The target is a response regulator receiver domain protein from Shewanella: MGINKCVLVVDDSRLSRIMITSIVQNSFPDWTVHEASNGQEAIDVARENQIDYVTLDLNMPVMNGLEAAPELLDLNPDVKIALLTANIQSSTQEQVKNLGIAFIPKPISGDKILDFLG

The starting design is a 63-residue minibinder: PPLFSSLEEMLLVFARVIMSGDRALFRRAVRSFHALDRASPESERRELRRTHREFLAYFRAAQ

Predicted starting complex, target first:
Amino acid sequence: MGINKCVLVVDDSRLSRIMITSIVQNSFPDWTVHEASNGQEAIDVARENQIDYVTLDLNMPVMNGLEAAPELLDLNPDVKIALLTANIQSSTQEQVKNLGIAFIPKPISGDKILDFLG
Amino acid sequence: PPLFSSLEEMLLVFARVIMSGDRALFRRAVRSFHALDRASPESERRELRRTHREFLAYFRAAQ
């Protein structure tokens, strides 16, 4: 039973990171939250920390979410990833399914984040 | 008087408005954004305007 889970919030938007972090901390105050502003930074954080969950924005500079997801899974095959995007095209959803990760549509709502986490 | 005078303050106020759903505070936050945008150097306006667009989307979704 993993009581003190660790969430990595990956989004180049500062407002999005604040919103997701608040949702996590309000529901799971004992959990740890790390942040990253792009896919490469997310990988760097995941190398240095045991990450249980990742919320991963699709559209980011440097390395986007679909580029980062396989790398994060290579680092920790048990990590749970949700891709966050306003893009609901079937090709994106198929890529998400093929990677075995979750999909959360934007704009972000608390109930969808909490459904993913728990 | 405006609710904030910097991007950092605006982010905190915007998050509070979204989580509370307070419509009066929302209207004040929008006015304060326009004041800050007008007073800010061009180099800061892209992030301010992006944040404002995200704020509107989050607030609408929370209604």
């Amino acid at each position: 039973m993993g009581i003190n889970k660790c969430v990595l919030v990956v989004d180049d938007s500062r407002l999005s990171r604040i919103m997701i972090t608040s949702i996590v901390q309000n529901s799971f105050p004992d959990w740890t939250v790390h942040e990253a502003s792009n896919g490469q930074e997310a990988i760097d954080v995941a190398r240095e920390n045991q990450i249980d969950y990742v919320t991963l924005d699709l559209n980011m500079p440097v390395m986007n979410g679909l580029e980062a997801a396989p790398e994060l899974l290579d680092l920790n095959p048990d990590v749970k990833i949700a891709l966050l995007t306003a893009n609901i095209q079937s090709s994106t959803q198929e890529q998400v399914k093929n990677l075995g990760i979750a999909f959360i549509p934007k704009p972000i709502s608390g109930d969808k984040i909490l459904d993913f986490l728990g | 008087p405006p609710l904030f005078s910097s991007l950092e303050e605006m982010l905190l106020v915007f998050a509070r408005v979204i989580m509370s759903g307070d419509r009066a505070l929302f209207r004040r936050a929008v006015r304060s954004f326009h004041a800050l945008d007008r007073a800010s150097p061009e180099s800061e306006r892209r992030e301010l305007r992006r944040t404002h667009r995200e704020f509107l989307a989050y607030f609408r979704a929370a209604q």

The site combines a helical stretch of the target, including Arg14, Leu15, Ile18, Met19 and Ser22, with loops carrying Asp12, Ser13 and Pro107. From the binder's first helix, Glu8 forms a salt bridge with target Arg14, and Leu11 lies against target Arg14, Leu15 and Ile18. From its third helix, Arg50 pairs with target Asp12, Glu54 hydrogen-bonds to target Ser13, and Tyr58 and Ala61 reach target Pro107.

All structures and binding effects here are model predictions, and experiments might show something different. Each variant carries swaps in the binder and is compared with the reference, the best design so far.

Glu8Pro with Leu11Phe is predicted to weaken binding. Proline gives up the salt bridge to target Arg14 and tends to disturb helices. Phenylalanine touches the same target residues as leucine, so nothing obvious offsets the loss.

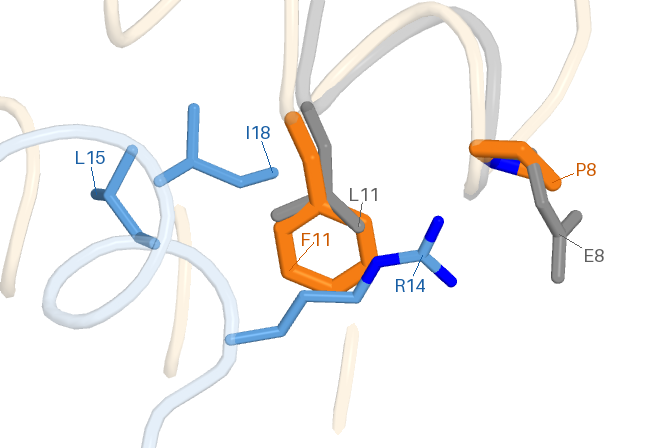
Glu8Pro and Leu11Phe beside target Arg14, Leu15 and Ile18, with old side chains gray, new ones orange and target residues blue. Each close-up shows one of several predicted models, with close polar atoms joined by dashes; the text goes by what most predictions agree on, which may be fewer bonds.

Ala15Thr leaves predicted binding about the same. Threonine, like alanine, only grazes target Leu15, Ile18 and Met19, and is probably too short to add much. The starting design remains the reference.

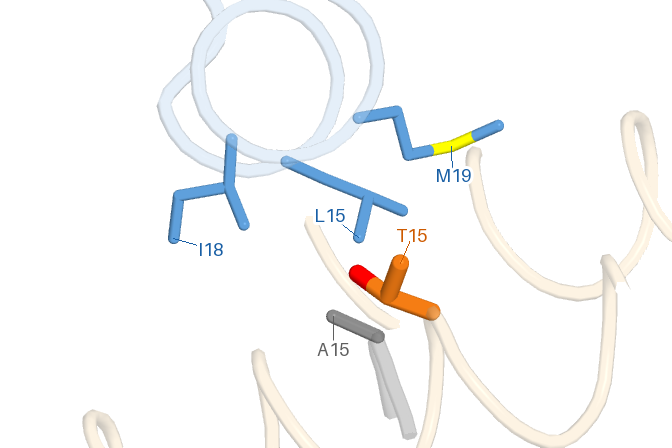
Ala15Thr with target Leu15, Ile18 and Met19.

For Glu8Phe with Glu47Gln, the predicted effect is negative. Glu8 bridged to target Arg14 and Glu47 brushed it, whereas neither replacement keeps a steady contact. Removing two negative charges near an arginine plausibly costs attraction.

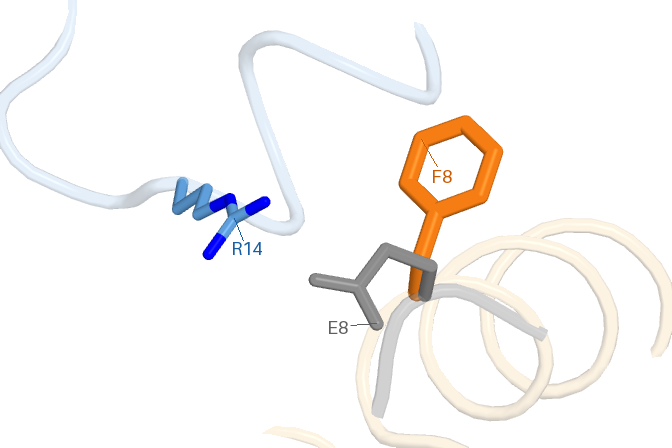
Glu8Phe near target Arg14, with the old binder laid onto the new pose.

Leu7Tyr with Tyr58Met is predicted to boost binding. Tyr7 rests against target Arg14, which leucine hardly reached, and aromatic rings suit arginine's flat charged group. Met58 keeps contact with target Leu15 but loses tyrosine's hydrogen bond to target Ser16 and its contacts with Pro107 and Ile108. Elsewhere, binder Phe14 now meets target Leu15, and binder Met19 meets target Ile23. The credit cannot be divided, and both swaps enter the reference.

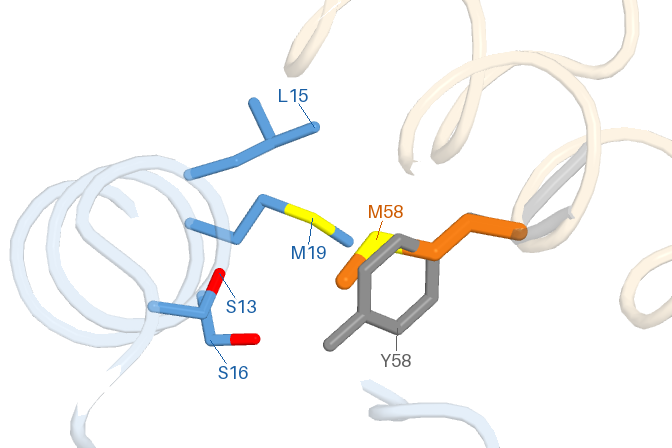
Tyr58Met with target Ser13, Leu15, Ser16 and Met19, with the old binder laid onto the new pose.

Predicted binding is weaker with Tyr7Gln and Leu11Gln. Gln7 has no lasting hold on target Arg14, while Gln11 keeps that contact but loses target Leu15 and Ile18. A polar amide is probably a poor cover for those hydrophobic side chains.

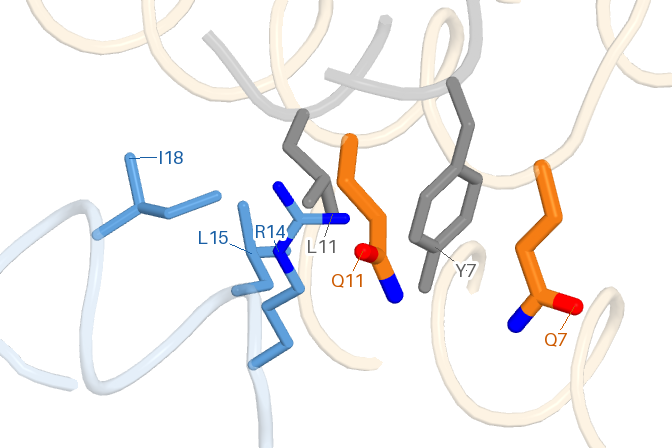
Tyr7Gln and Leu11Gln with target Arg14, Leu15 and Ile18.

Tyr7Arg with Phe14Leu is predicted to diminish binding. A positive charge replaces the ring beside target Arg14, inviting repulsion, and the smaller Leu14 scarcely reaches target Leu15. Either change could be responsible.

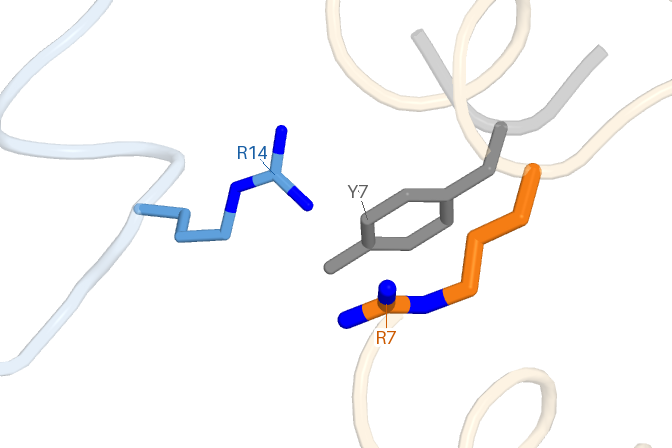
Tyr7Arg beside target Arg14.

The variant carrying Leu11Glu and Met58Leu is predicted to bind worse. Glu11 forms a salt bridge with target Arg14, but binder Glu8 loses its own, and position 11 no longer covers target Leu15. Leu58 touches that leucine as methionine did. The new charge seems to relocate a salt bridge at the expense of hydrophobic contact.

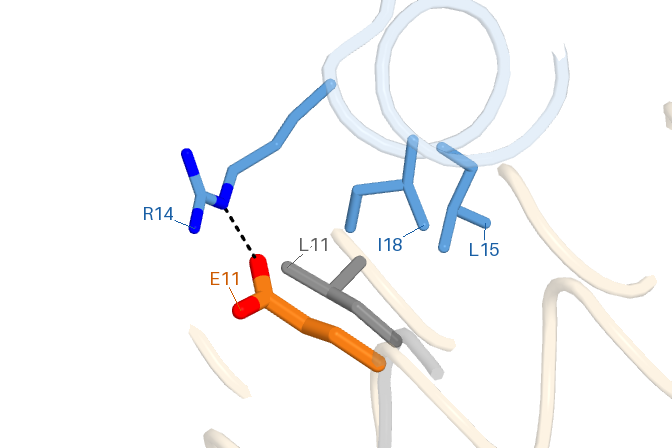
Leu11Glu with target Arg14, Leu15 and Ile18.

Together, Tyr7Asp and Ala15Tyr have a negative predicted effect. Tyr15 reaches target Ile18, Met19 and Ser22, filling more space than alanine. Asp7 trades the ring's contact with target Arg14 for a salt bridge, and binder Glu8 again loses its pairing. The acids may compete for one arginine, though the bulk of Tyr15 could also be at fault.

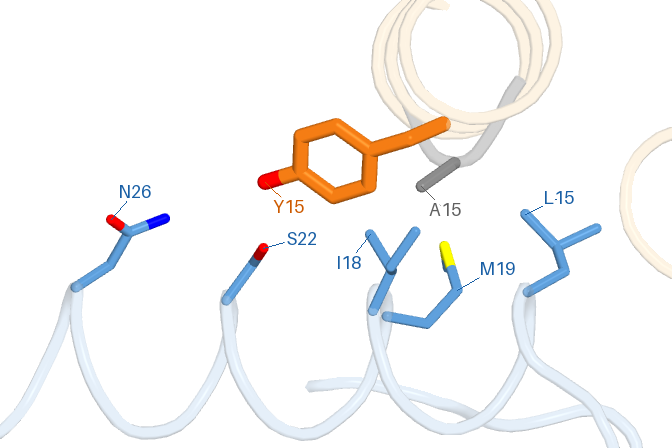
Ala15Tyr with target Leu15, Ile18, Met19, Ser22 and Asn26.

Tyr7Leu with Ala15Ser makes little difference to predicted binding, so the reference stands. Serine skims the same target residues as alanine. Leu7 loosens the contact with target Arg14, but salt bridges from binder Glu47 to that arginine and from binder Arg50 to target Asp12 may compensate.

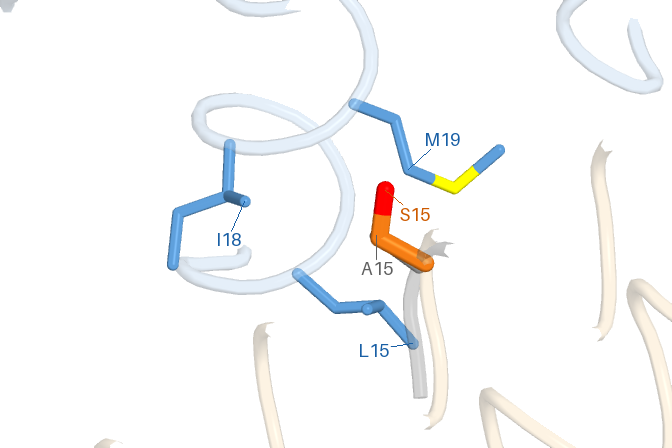
Ala15Ser with target Leu15, Ile18 and Met19.

With Tyr7Trp and Glu54His, predicted binding is far weaker. Tyr7 lay against target Arg14 and Glu54 hydrogen-bonded to target Ser13, but this variant cannot be placed reliably on the target. Its contacts therefore cannot show which swap does the damage.

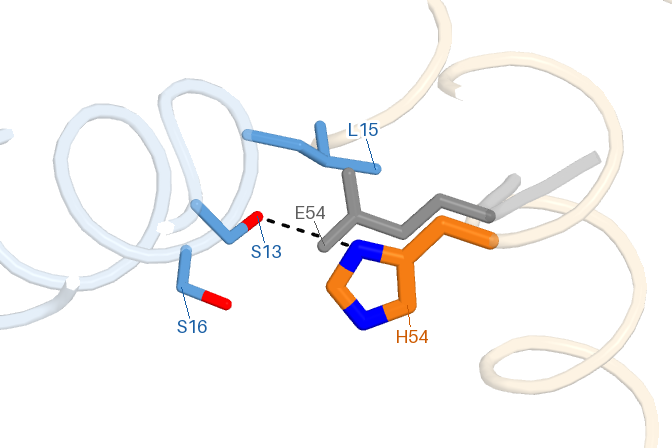
Glu54His with target Ser13, Leu15 and Ser16.

Tyr7Leu with Met19His is predicted to bind about as well as the reference and is not kept. His19 gives up methionine's contact with target Ile23 and just brushes target Asn26. Leu7 again makes little contact with target Arg14, while the binder's Glu47 and Arg50 salt bridges reappear. Neither Tyr7 nor binder Met19 looks indispensable.

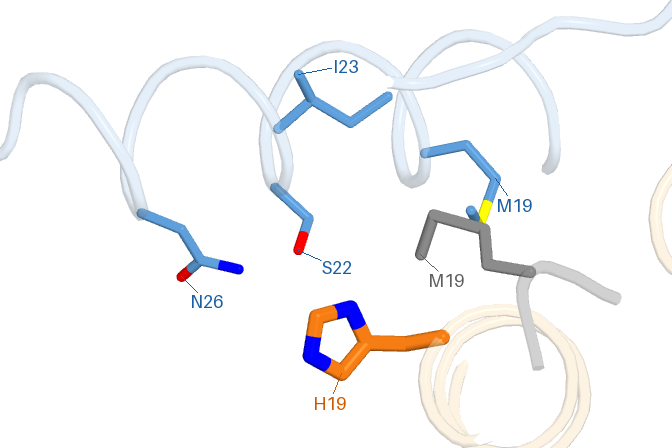
Met19His with target Met19, Ser22, Ile23 and Asn26.

Leu11Phe on its own is predicted to weaken binding. The ring touches target Arg14, Leu15 and Ile18, as leucine does, but binder Phe14 and Ile18 lose target Leu15, and binder Met19 loses target Ile23. The larger side chain may prevent the first helix from settling closely.

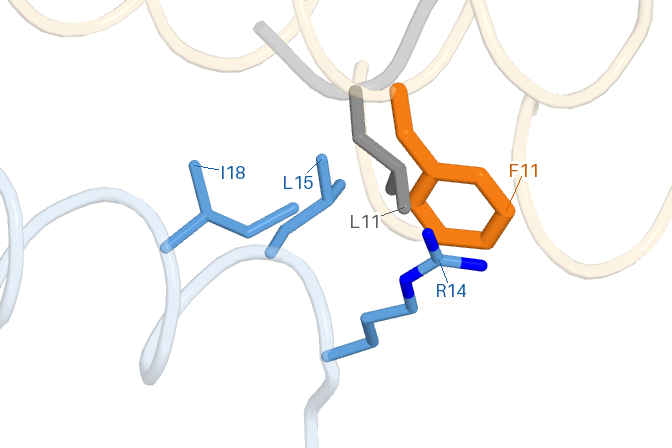
Leu11Phe with target Arg14, Leu15 and Ile18.

For Ala15His with Phe55Tyr, the predicted effect is positive, and both swaps join the reference. His15 lies against target Ile18, Met19 and Ser22 and hydrogen-bonds to that serine, a bond not seen with the other residues tried here. Binder Arg50 also engages target Asp12 and Ser13. Tyr55 is as marginal to target Leu15 as phenylalanine was, so histidine is the likelier contributor, although it is not tested alone.

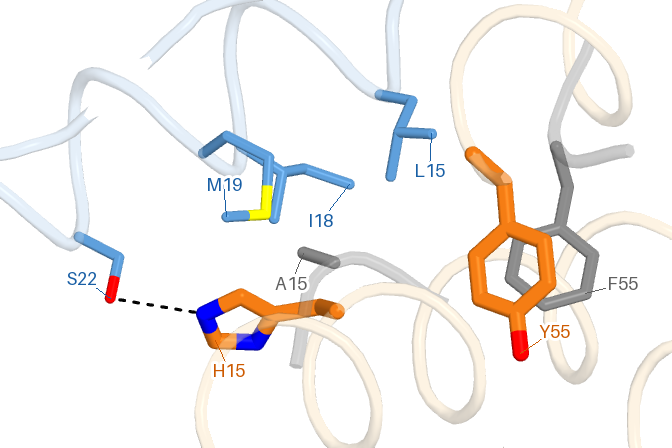
Ala15His and Phe55Tyr with target Leu15, Ile18, Met19 and Ser22.

Met58Trp is predicted to strengthen binding. In the current reference, methionine touches target Leu15, Met19 and Ile108. Tryptophan lets go of Leu15 but spreads across target Ser16, Met19, Ile20, Ile23, Ile108 and Ser109, hydrogen-bonding to Ser16. Its broad ring system appears to fill the space between the target's helix and loop while retaining a polar bond like the original tyrosine's. This variant becomes the reference.

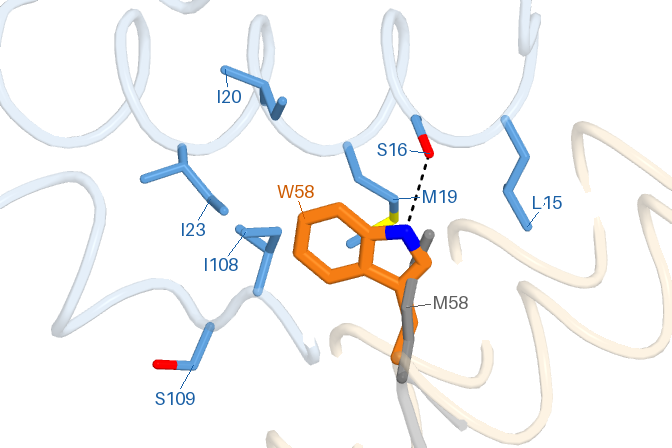
Met58Trp with target Leu15, Ser16, Met19, Ile20, Ile23, Ile108 and Ser109.

Ala61Tyr is predicted to diminish binding. Tyrosine sits against target Pro107, as alanine does, and finds no further partner. Crowding is possible, but the contacts give no clear explanation.

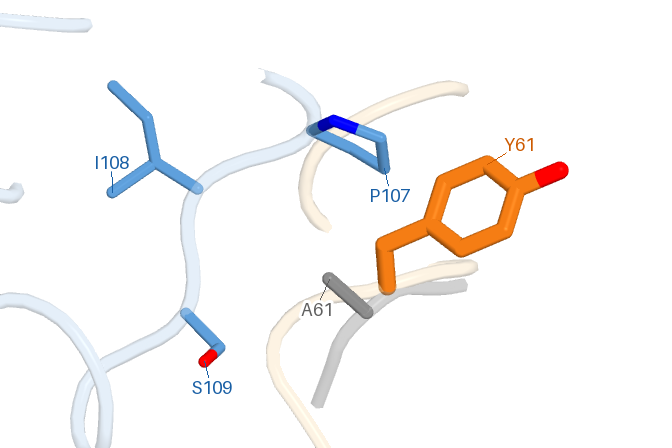
Ala61Tyr with target Pro107, Ile108 and Ser109.

Glu8Trp with Ala61Val is predicted to bind worse. Val61 keeps target Pro107 and adds Ser109, but Trp8 forfeits the salt bridge to target Arg14 without a steady contact in return. That loss is a likely cause, though valine's extra bulk may contribute.

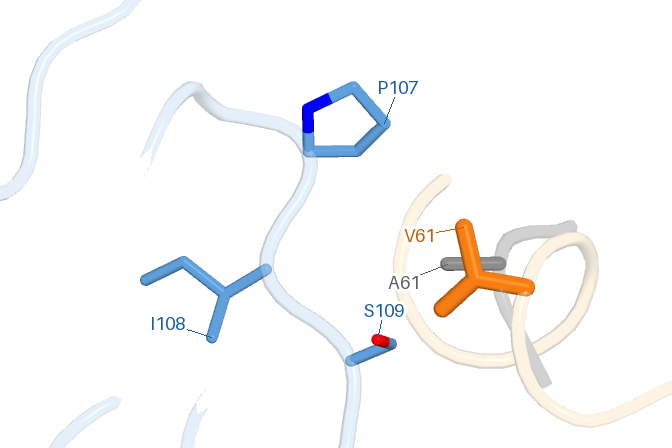
Ala61Val with target Pro107, Ile108 and Ser109.

The best design overall is thus the Met58Trp variant, which differs from the start by Leu7Tyr, Ala15His, Phe55Tyr and Tyr58Trp. It is predicted to bind far better than the starting design, with a confidently modelled interface.

Its sequence is: PPLFSSYEEMLLVFHRVIMSGDRALFRRAVRSFHALDRASPESERRELRRTHREYLAWFRAAQ

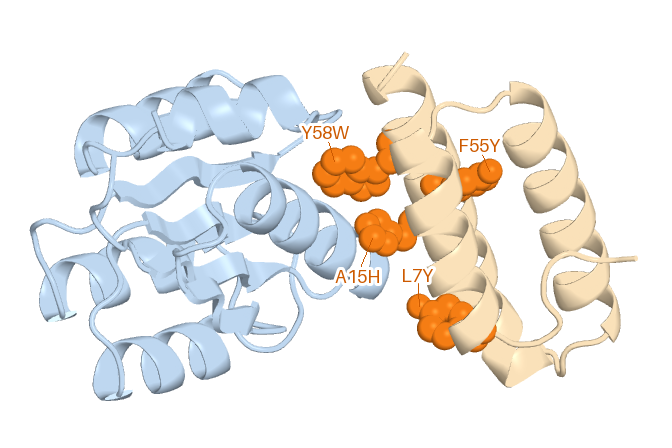
The final complex, with the target pale blue, the binder pale orange and side chains that differ from the start as orange spheres.

Against this target, the predictions favor a hydrophobic center with well-placed polar partners around it. The clearest gain is tryptophan at binder position 58, covering the surface from target Met19 to Ile108 and bonding to Ser16. Leucine suits binder position 11, over target Leu15 and Ile18, with binder Phe14 and Thr51 also against Leu15. Histidine at binder position 15 offers both contact and a hydrogen bond to target Ser22, though its support comes from a paired swap.

At the polar edge, the predictions favor keeping binder Glu8 for target Arg14, since every variant that replaces it or loses its salt bridge fares worse, always with two swaps present. Binder position 7 accepts tyrosine or leucine. Binder Arg50 and Glu54 supply partners for target Asp12 and Ser13, although neither is tested alone.

The predictions argue against phenylalanine at binder position 11 and tyrosine at 61, where a small alanine serves better. With less certainty, they also discourage polar residues at 11, a positive charge beside target Arg14, and extra acids that displace binder Glu8 from it.